# Mutating a Minibinder Against an Alphaproteobacterial DNA Repair Protein

The target is a DNA repair protein from Alphaproteobacteria, possibly a single domain of it. The site comprises a β-strand, the helices beside it and several nearby loops.

Target sequence: MLTQIRSLPREPVMTQEQRTSAMIAYLRSVVLAPPATHERGHAIFVDANSAWLGDTPFGLGSMSALSGRMRALLGEALRHDAVGIILAHSHPSGQCRPSACDIAATRRLSEVARALDIALIDHLIFTAKAVYSMRAGGLL

Starting binder, 76 residues: SRLSEIKPVFMLYEDLDGNLLEASVDVTGLTDEEVDEVFRELDEIYDEYLRTGSKEGFERAVRELHEKYREIARRR

Computed backbone of the complex, before any changes:
């Protein structure tokens, strides 16, 4: 089950399902934006009530870019006073199964974030057809 | 986690009305090759849903795929 997030922009009251659908639609639009030749990554920062605080791209290229950008990402989370992070990235190949690198980098970020009292809530992998949740898949 | 007893492949697709369409297959006890095949077969089931418009057909196909792989795992 995907992690619950409060609505992104100010809106009339939305159901939990509507909030999740809106988040997925937003993340899909940013991680699948052209050019589609490389992986794109994005992060959403949330507070203790799962309210959206901000978001940021974290680079083109791969999850190895996440490893090299962990300090900056966590710094951004701290600037927002975030207690949670939701990650997303794309697989241009069309296969949304996480690679070994995806899993390792995600778990490493989760470990470091936890030391700062920041939870890595989920990591969503997008293709044109589908989204895979690492949390729902038991990888987090 | 090495302690997980259930390892779903959990996929979200978009139905023809723009809503979320969920699929889950328990891949516990499967080889890496079999897990890759589950991902591919789910995409094929979704492609068939897009052709037929049948949510019931999609749900049945996912359930059958899950049962197929539970049987494969059980025989080991």
């Amino acid at each position: 089950m995907l992690t619950q997030i409060r609505s992104l922009p100010r809106e009339p009251v939305m159901t939990q399902e509507q909030r999740t659908s809106a988040m997925i639609a937003y993340l899909r639009s940013v991680v699948l934006a052209p050019p589609a030749t490389h992986e794109r990554g994005h992060a959403i920062f949330v507070d203790a009530n799962s309210a959206w605080l901000g978001d940021t791209p974290f680079g083109l290229g791969s999850m190895s870019a996440l490893s090299g950008r962990m300090r900056a990402l966590l710094g951004e989370a701290l600037r927002h006073d975030a207690v949670g992070i939701i990650l997303a990235h794309s697989h241009p190949s069309g296969q949304c199964r996480p690679s070994a690198c995806d899993i390792a980098a995600t778990r490493r970020l989760s470990e470091v974030a936890r030391a700062l009292d920041i939870a890595l809530i989920d990591h969503l992998i997008f293709t044109a057809k589908a989204v895979y949740s690492m949390r729902a898949g038991g990888l987090l | 986690s090495r302690l997980s007893e259930i390892k779903p492949v959990f996929m979200l697709y978009e139905d023809l009305d723009g809503n979320l369409l969920e699929a889950s297959v328990d891949v516990t006890g499967l080889t890496d090759e079999e897990v890759d095949e589950v991902f591919r077969e789910l995409d094929e089931i979704y492609d068939e849903y897009l052709r037929t418009g049948s949510k019931e057909g999609f749900e049945r196909a996912v359930r059958e795929l899950h049962e197929k792989y539970r049987e494969i795992a059980r025989r080991r």

The binder's first strand pairs with the target strand at Val131, its second strand lies near target Ser21 and Ile24, and its first helix faces target Arg97 and Lys129. All structures and outcomes here are computed predictions, not laboratory measurements. Each variant is compared with the baseline, the best design up to that point, and mutations are always in the binder.

## The first helix and its neighbors

The first variant changes Asp47 to Gln, at a helix position that forms a salt bridge with target Lys129. The modelled interaction gets weaker. Gln47 finds no lasting partner, and binder Tyr13 also loses contact with that lysine. A neutral amide is probably a poor substitute for a negative charge here.

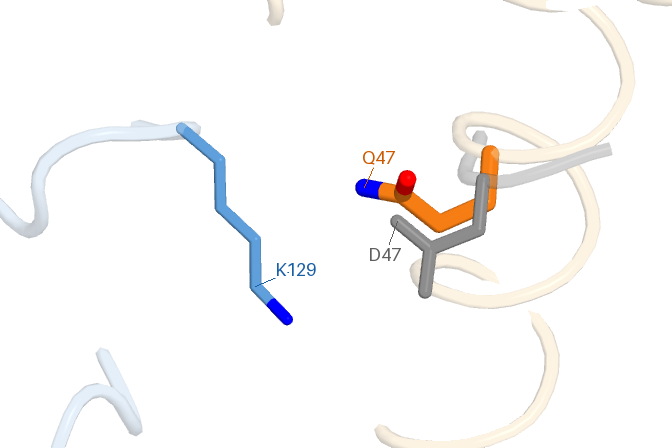
Asp47 to Gln beside target Lys129, with the old side chain in gray, the new one in orange and target residues in blue. Only one of the repeated predictions is pictured each time, with dashes for its possible hydrogen bonds; some don't hold up in repeat predictions, and the text doesn't count them.

Val35, on the same helix, rests against target Arg97. Changing it to Ala is expected to reduce affinity. Alanine no longer reaches the arginine, and binder Asp32 loses its backbone hydrogen bond to it, suggesting that valine helps hold this flexible side chain in place.

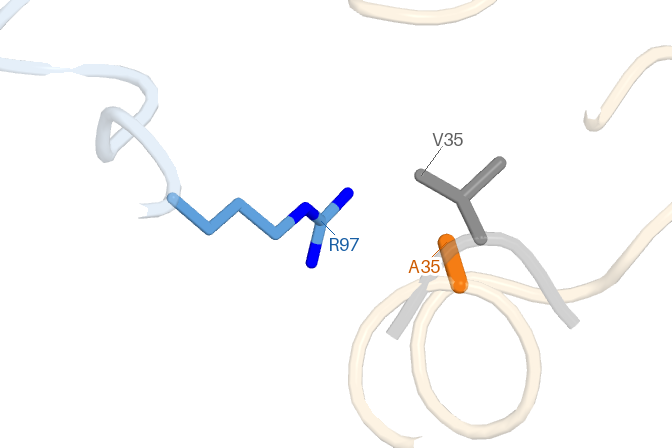
Val35 to Ala beside target Arg97.

Next, Leu20 to Ile accompanies Phe39 to Tyr. Leu20, in the second strand, touches target Ser21 and Ile24, while the helix residue Phe39 lies against target Gln95, Cys96, Arg97 and Tyr132. This variant is expected to be a weaker binder. Both replacements keep these partners, and Ile20 adds target Thr20, although binder Tyr46 leaves target Lys129. The contacts offer no clear explanation.

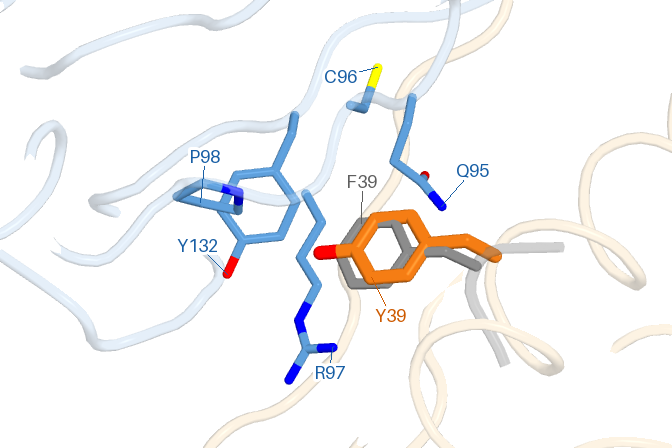
Phe39 to Tyr among target Gln95, Cys96, Arg97, Pro98 and Tyr132.

## The strands and their surroundings

Glu22 to Arg reverses the charge of a second-strand residue with no steady target contact. The mutation is expected to enhance affinity, and it enters the baseline. Arg22 forms a salt bridge with target Glu17, binder Gly18 gains a backbone hydrogen bond to target Ser21, and binder Leu20 reaches target Thr20. Pairing opposite charges probably draws this strand toward the target helix.

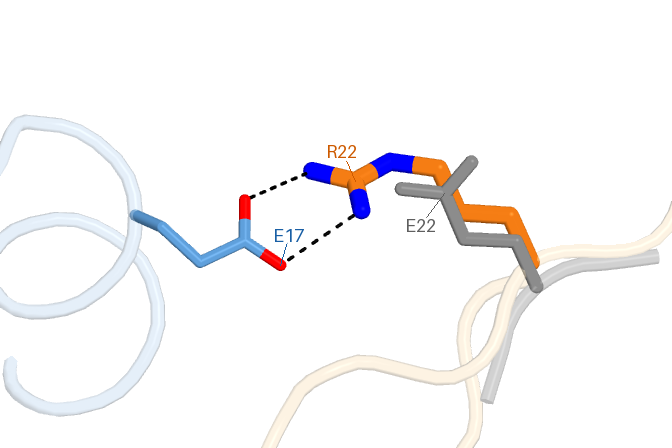
Glu22 to Arg beside target Glu17.

Ile6 to Leu is combined with Phe10 to Met. Ile6, in the N-terminal loop, contacts target Pro98 and Leu139, and Phe10, in the first strand, covers target Ala136. Predicted affinity is about the same, so the baseline stands. Met10 keeps the alanine contact, but Leu6 disengages. Binder Glu5 loses its salt bridge to target Arg107, and binder Lys7 its backbone hydrogen bond to target Gly137. Why these losses cost so little is unclear.

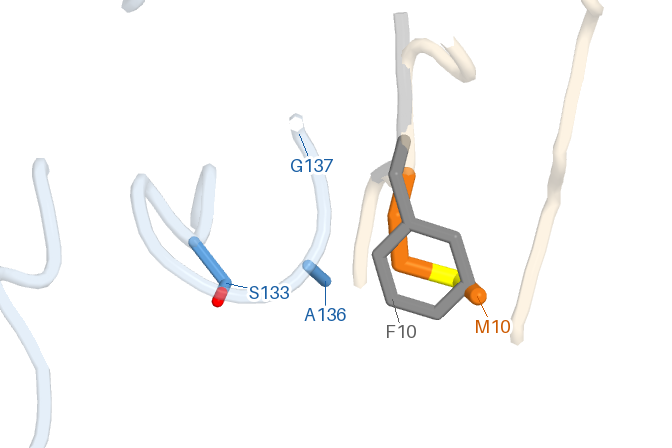
Phe10 to Met near target Ser133, Ala136 and Gly137.

Tyr13 to Asp replaces a first-strand ring that lies on target Lys129 and Ala130. The variant is expected to be a much weaker binder, and the prediction cannot place it on the target with confidence. New contacts therefore cannot be read, but a short, charged side chain plausibly fails to supply the ring's packing surface.

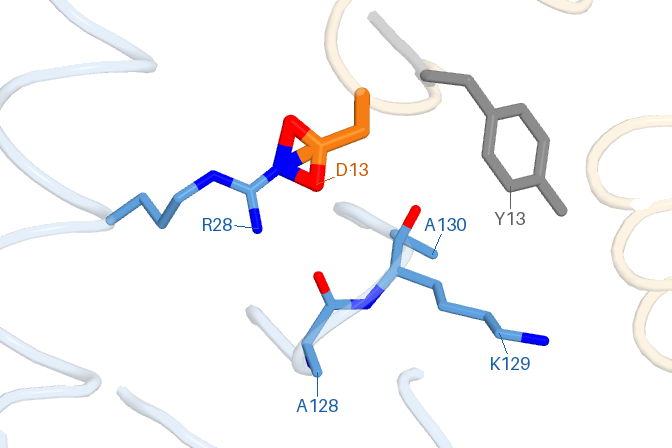
Tyr13 to Asp, with target Arg28, Ala128, Lys129 and Ala130.

Another variant pairs Leu20 to Lys with Val35 to Asp. In this baseline, Leu20 contacts target Glu17, Thr20, Ser21 and Ile24, while Val35 only grazes target Arg97. The modelled interaction gets much weaker. Asp35 gains a salt bridge to the arginine, but Lys20 hardly meets the target and the N-terminal loop loses contacts. Lost hydrophobic packing may outweigh the new charge pair, though the two mutations cannot be separated.

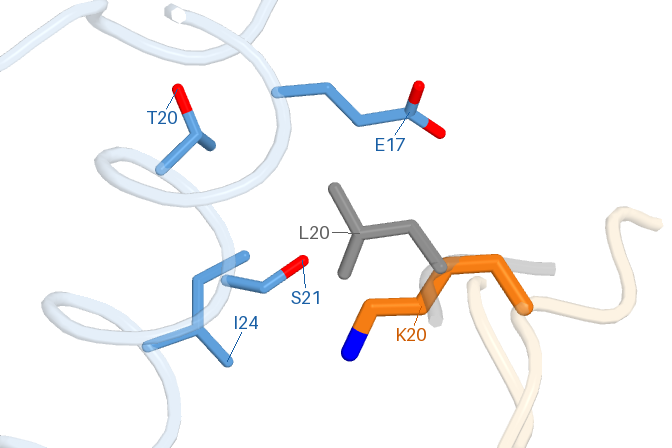
Leu20 to Lys near target Glu17, Thr20, Ser21 and Ile24.

Asp36, in the helix, both packs against target Arg97 and forms a salt bridge with it. Changing Asp36 to Tyr is expected to reduce affinity sharply. The ring still touches the arginine, but the salt bridge is gone, which points to charge as the important property here.

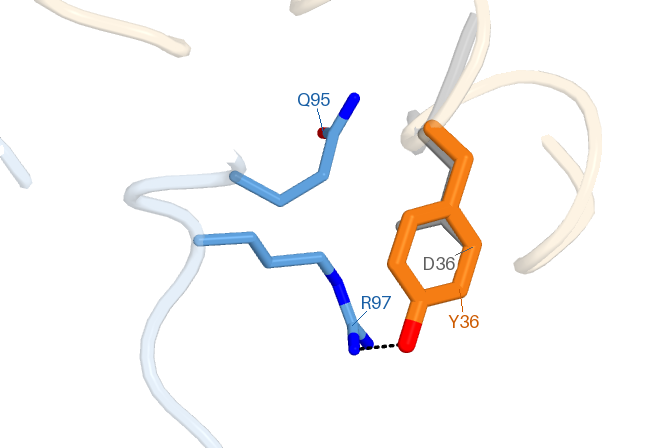
Asp36 to Tyr near target Gln95 and Arg97.

Gly18 to Ala and Val35 to Ile each add a carbon, one where the second-strand backbone hydrogen-bonds to target Ser21, the other at the light contact with target Arg97. A much weaker binder is predicted. The binder adopts a different pose, with Ile35 against the arginine and Ala18 merely brushing target Ser21 and Ile24. Either added bulk or the loss of glycine's backbone freedom could be responsible.

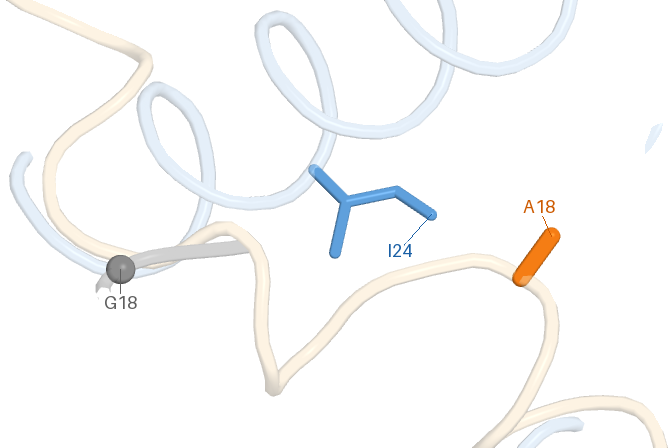
Gly18 to Ala near target Ile24, with the old binder superimposed on the new pose.

Phe10 to Ile, over target Ala136, comes with Leu20 to Asn, on the target helix around Ser21. The modelled interaction weakens. Both new side chains make only glancing contact, and the salt bridge from binder Arg22 to target Glu17 disappears. Poorer packing on both strands is a likely cause.

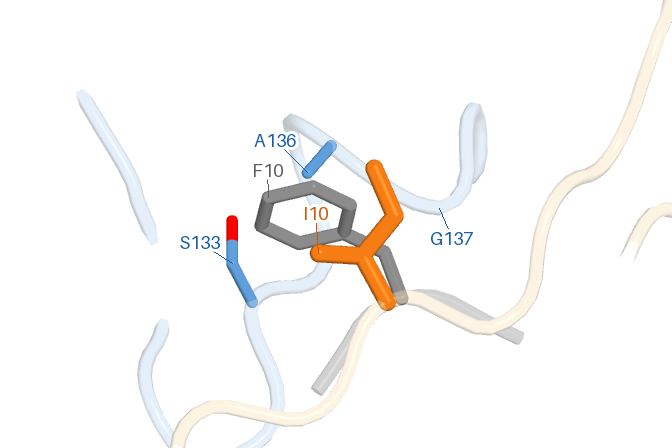
Phe10 to Ile near target Ser133, Ala136 and Gly137.

Glu5 to Leu alters the loop residue paired with target Arg107, while Leu20 to Glu again alters the packing on the target helix. Together they are expected to reduce affinity greatly. Leu5 has no steady contact, neighboring loop contacts vanish, and Glu20 scarcely touches target Ser21 and Ile24. The lost salt bridge and an acid placed near target Glu17 may both contribute.

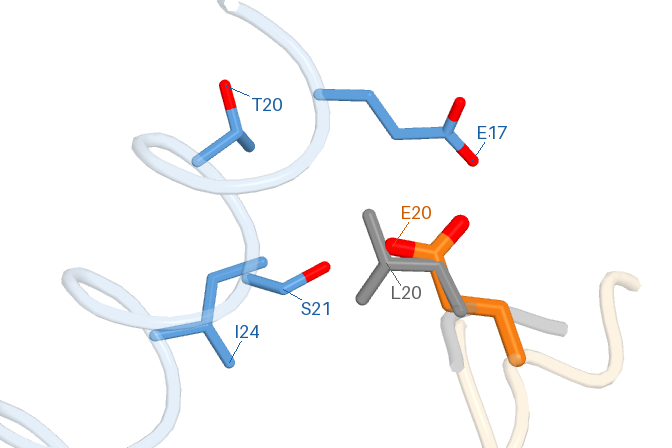
Leu20 to Glu near target Glu17, Thr20, Ser21 and Ile24.

## The N-terminal loop and the basic side chains of the site

Ile6 to Glu puts a charge where the loop touches target Pro98 and Leu139. This variant is expected to be a stronger binder and becomes the baseline. Glu6 keeps the leucine contact and forms a salt bridge with target Arg97, apparently outweighing the loss of binder Gly18's hydrogen bond. Glutamate suits both tasks, having a nonpolar stem and a charged tip.

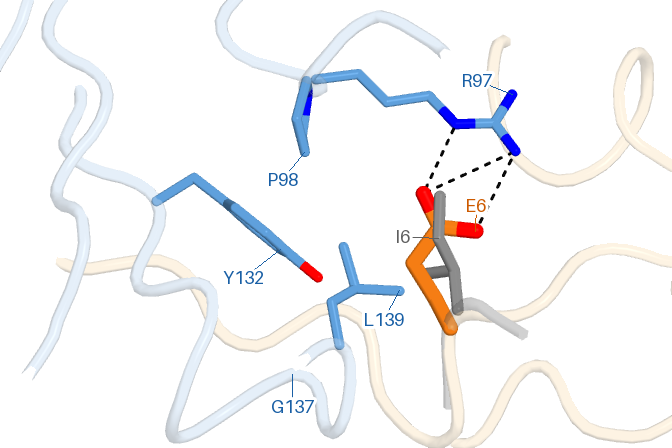
Ile6 to Glu among target Arg97, Pro98, Tyr132, Gly137 and Leu139.

Glu6 to Tyr then replaces that partner of target Arg97 and Leu139 with a ring. The modelled interaction gets weaker. Tyr6 hydrogen-bonds to the arginine and spreads over target Pro98, Tyr132 and Leu139, but broader contact does not seem to repay the lost salt bridge.

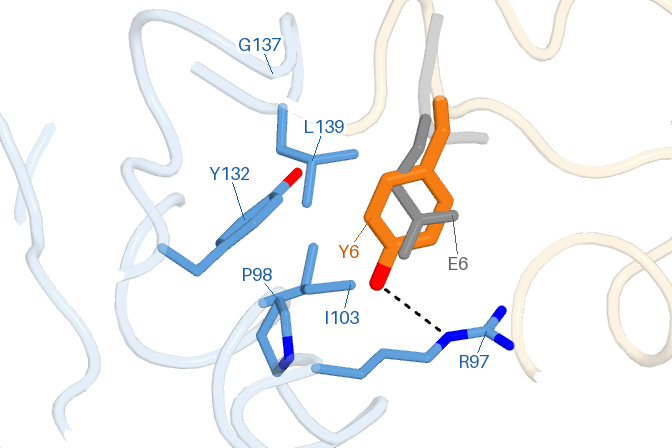
Glu6 to Tyr among target Arg97, Pro98, Ile103, Tyr132, Gly137 and Leu139.

On the helix, Tyr46 packs against target Lys129. With Tyr46 to Asn, a large drop in affinity is expected. Asn46 barely reaches the lysine, and a new salt bridge from binder Glu14 to target Arg28 does not make up for it. The ring probably provides a broad surface for the lysine's hydrocarbon chain.

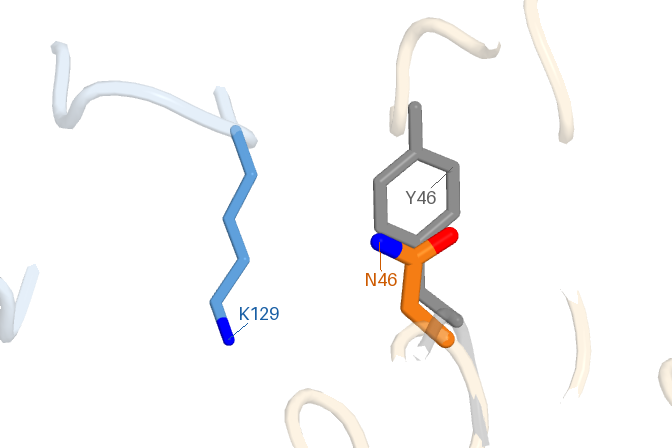
Tyr46 to Asn beside target Lys129.

Pro8 to Thr changes a first-strand residue resting on target Gly137, and Glu41 to Arg changes a helix residue with no steady target contact. The modelled interaction gets stronger, and both are carried forward. Thr8 makes backbone hydrogen bonds with target Tyr132 and Gly137, while Arg41 remains out of contact. Threonine offers a backbone NH that proline lacks, a plausible benefit, but neither mutation is tested alone.

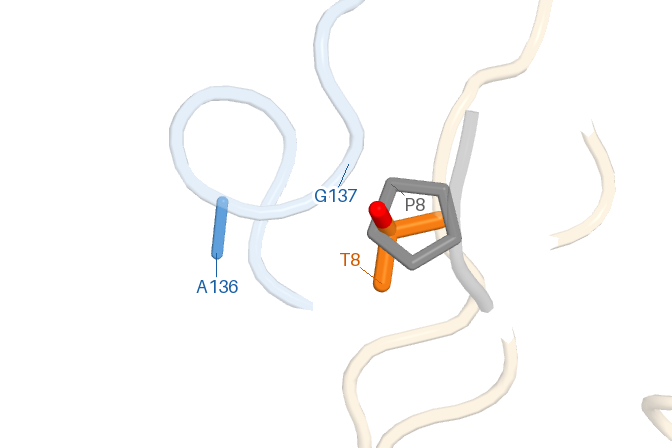
Pro8 to Thr near target Ala136 and Gly137.

Asp43 to Gly removes a helix side chain that touches target Lys129. Predicted affinity hardly changes, and the baseline is kept. Both Gly43 and binder Tyr13 are now out of contact with the lysine, suggesting that these particular contacts contribute little.

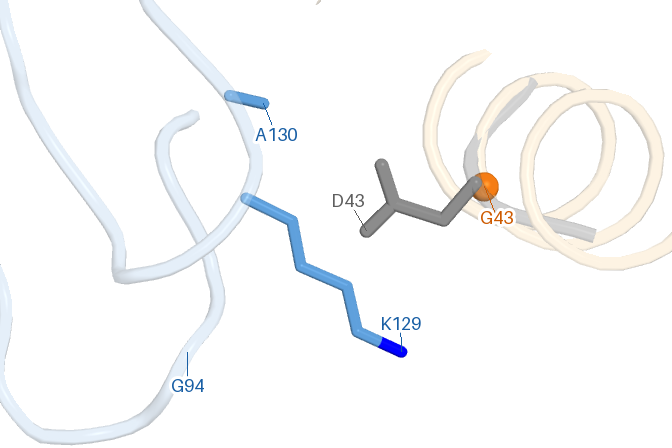
Asp43 to Gly near target Gly94, Lys129 and Ala130.

## Along the strand pairing and beside it

Phe10 to His and Tyr13 to Met replace the rings over target Ala136 and over target Lys129 and Ala130, respectively. The pair is expected to reduce affinity. Both alanine contacts survive, but Met13 misses the lysine, and binder Met11 and Leu12 lose packing on target Tyr132 and Val131. The whole strand seems to fit less closely.

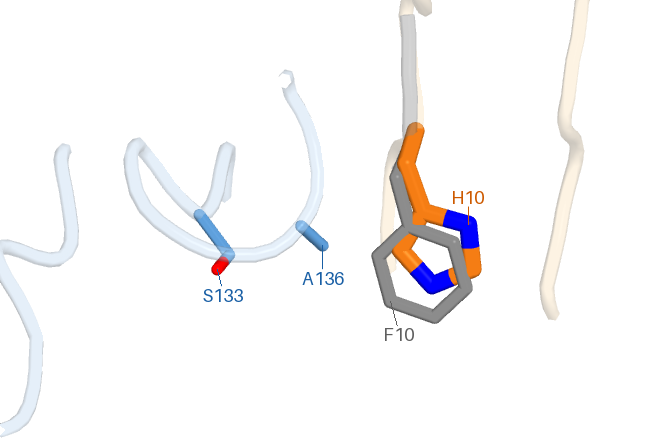
Phe10 to His near target Ser133 and Ala136.

Lys7 to Arg keeps the charge of a loop residue that touches target Gly138 and bonds through its backbone to target Gly137. The variant is expected to bind about as well as the baseline and is not adopted. The Gly138 contact and binder Thr8's bond to target Tyr132 lapse, but Arg7 retains the backbone bond, which may matter more than the side chain.

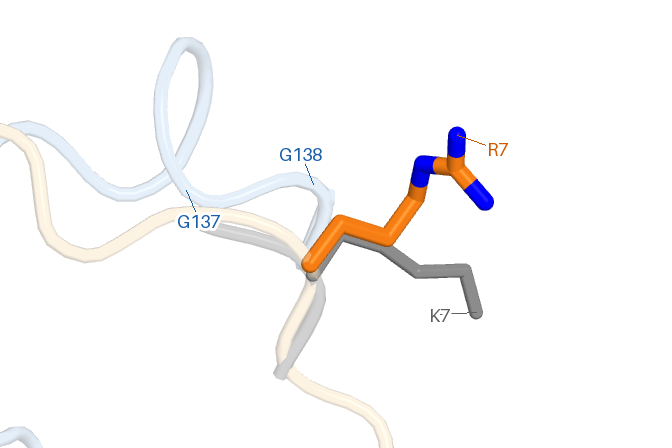
Lys7 to Arg near target Gly137 and Gly138.

Glu6 to Arg reverses a charge paired with target Arg97, and Phe39 to Met replaces the ring against target Cys96, Arg97 and Tyr132. The modelled interaction gets far weaker. Met39 keeps those partners, whereas Arg6 disengages and binder Glu5 and Lys7 lose their polar links to the target. Repulsion between the arginines is a likely cause, though the lost ring may contribute.

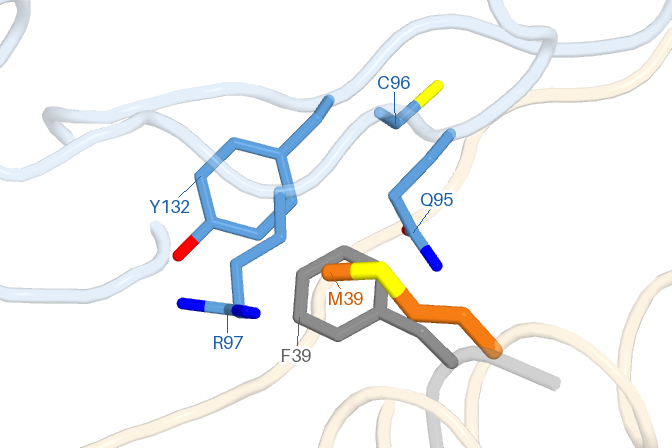
Phe39 to Met among target Gln95, Cys96, Arg97 and Tyr132.

## What the target asks of a binder

The best design carries Ile6 to Glu, Pro8 to Thr, Glu22 to Arg and Glu41 to Arg. Its interface is confidently predicted, and it is expected to be a much stronger binder than the starting design.

Final sequence: SRLSEEKTVFMLYEDLDGNLLRASVDVTGLTDEEVDEVFRRLDEIYDEYLRTGSKEGFERAVRELHEKYREIARRR

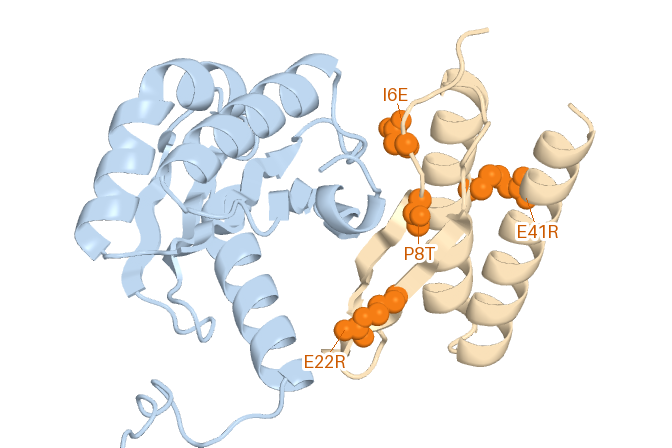
The final complex, with the target in pale blue, the binder in pale orange and side chains that differ from the start as orange spheres.

The predictions favor matching the target's charges. Target Arg97 is best met by acids at binder positions 6 and 36, supported by binder Asp32, Val35 and Phe39. Target Lys129 favors an acid at binder position 47 and an aromatic ring at 46, while the side chain at 43 appears dispensable. Binder Arg22 complements target Glu17, and binder Glu5 pairs with target Arg107.

Along the paired strands, the models favor backbone hydrogen bonds from binder positions 7, 8 and 12, a ring at 13, and a sizable nonpolar residue at 10. Leucine is favored at binder position 20, although its replacements all come with other mutations. The changes to avoid are polar or charged residues at 20, short polar residues in place of binder Tyr13 or Tyr46, a positive charge at 6, and trading the salt bridges at 6, 36 or 47 for neutral side chains, even ones that touch more of the target.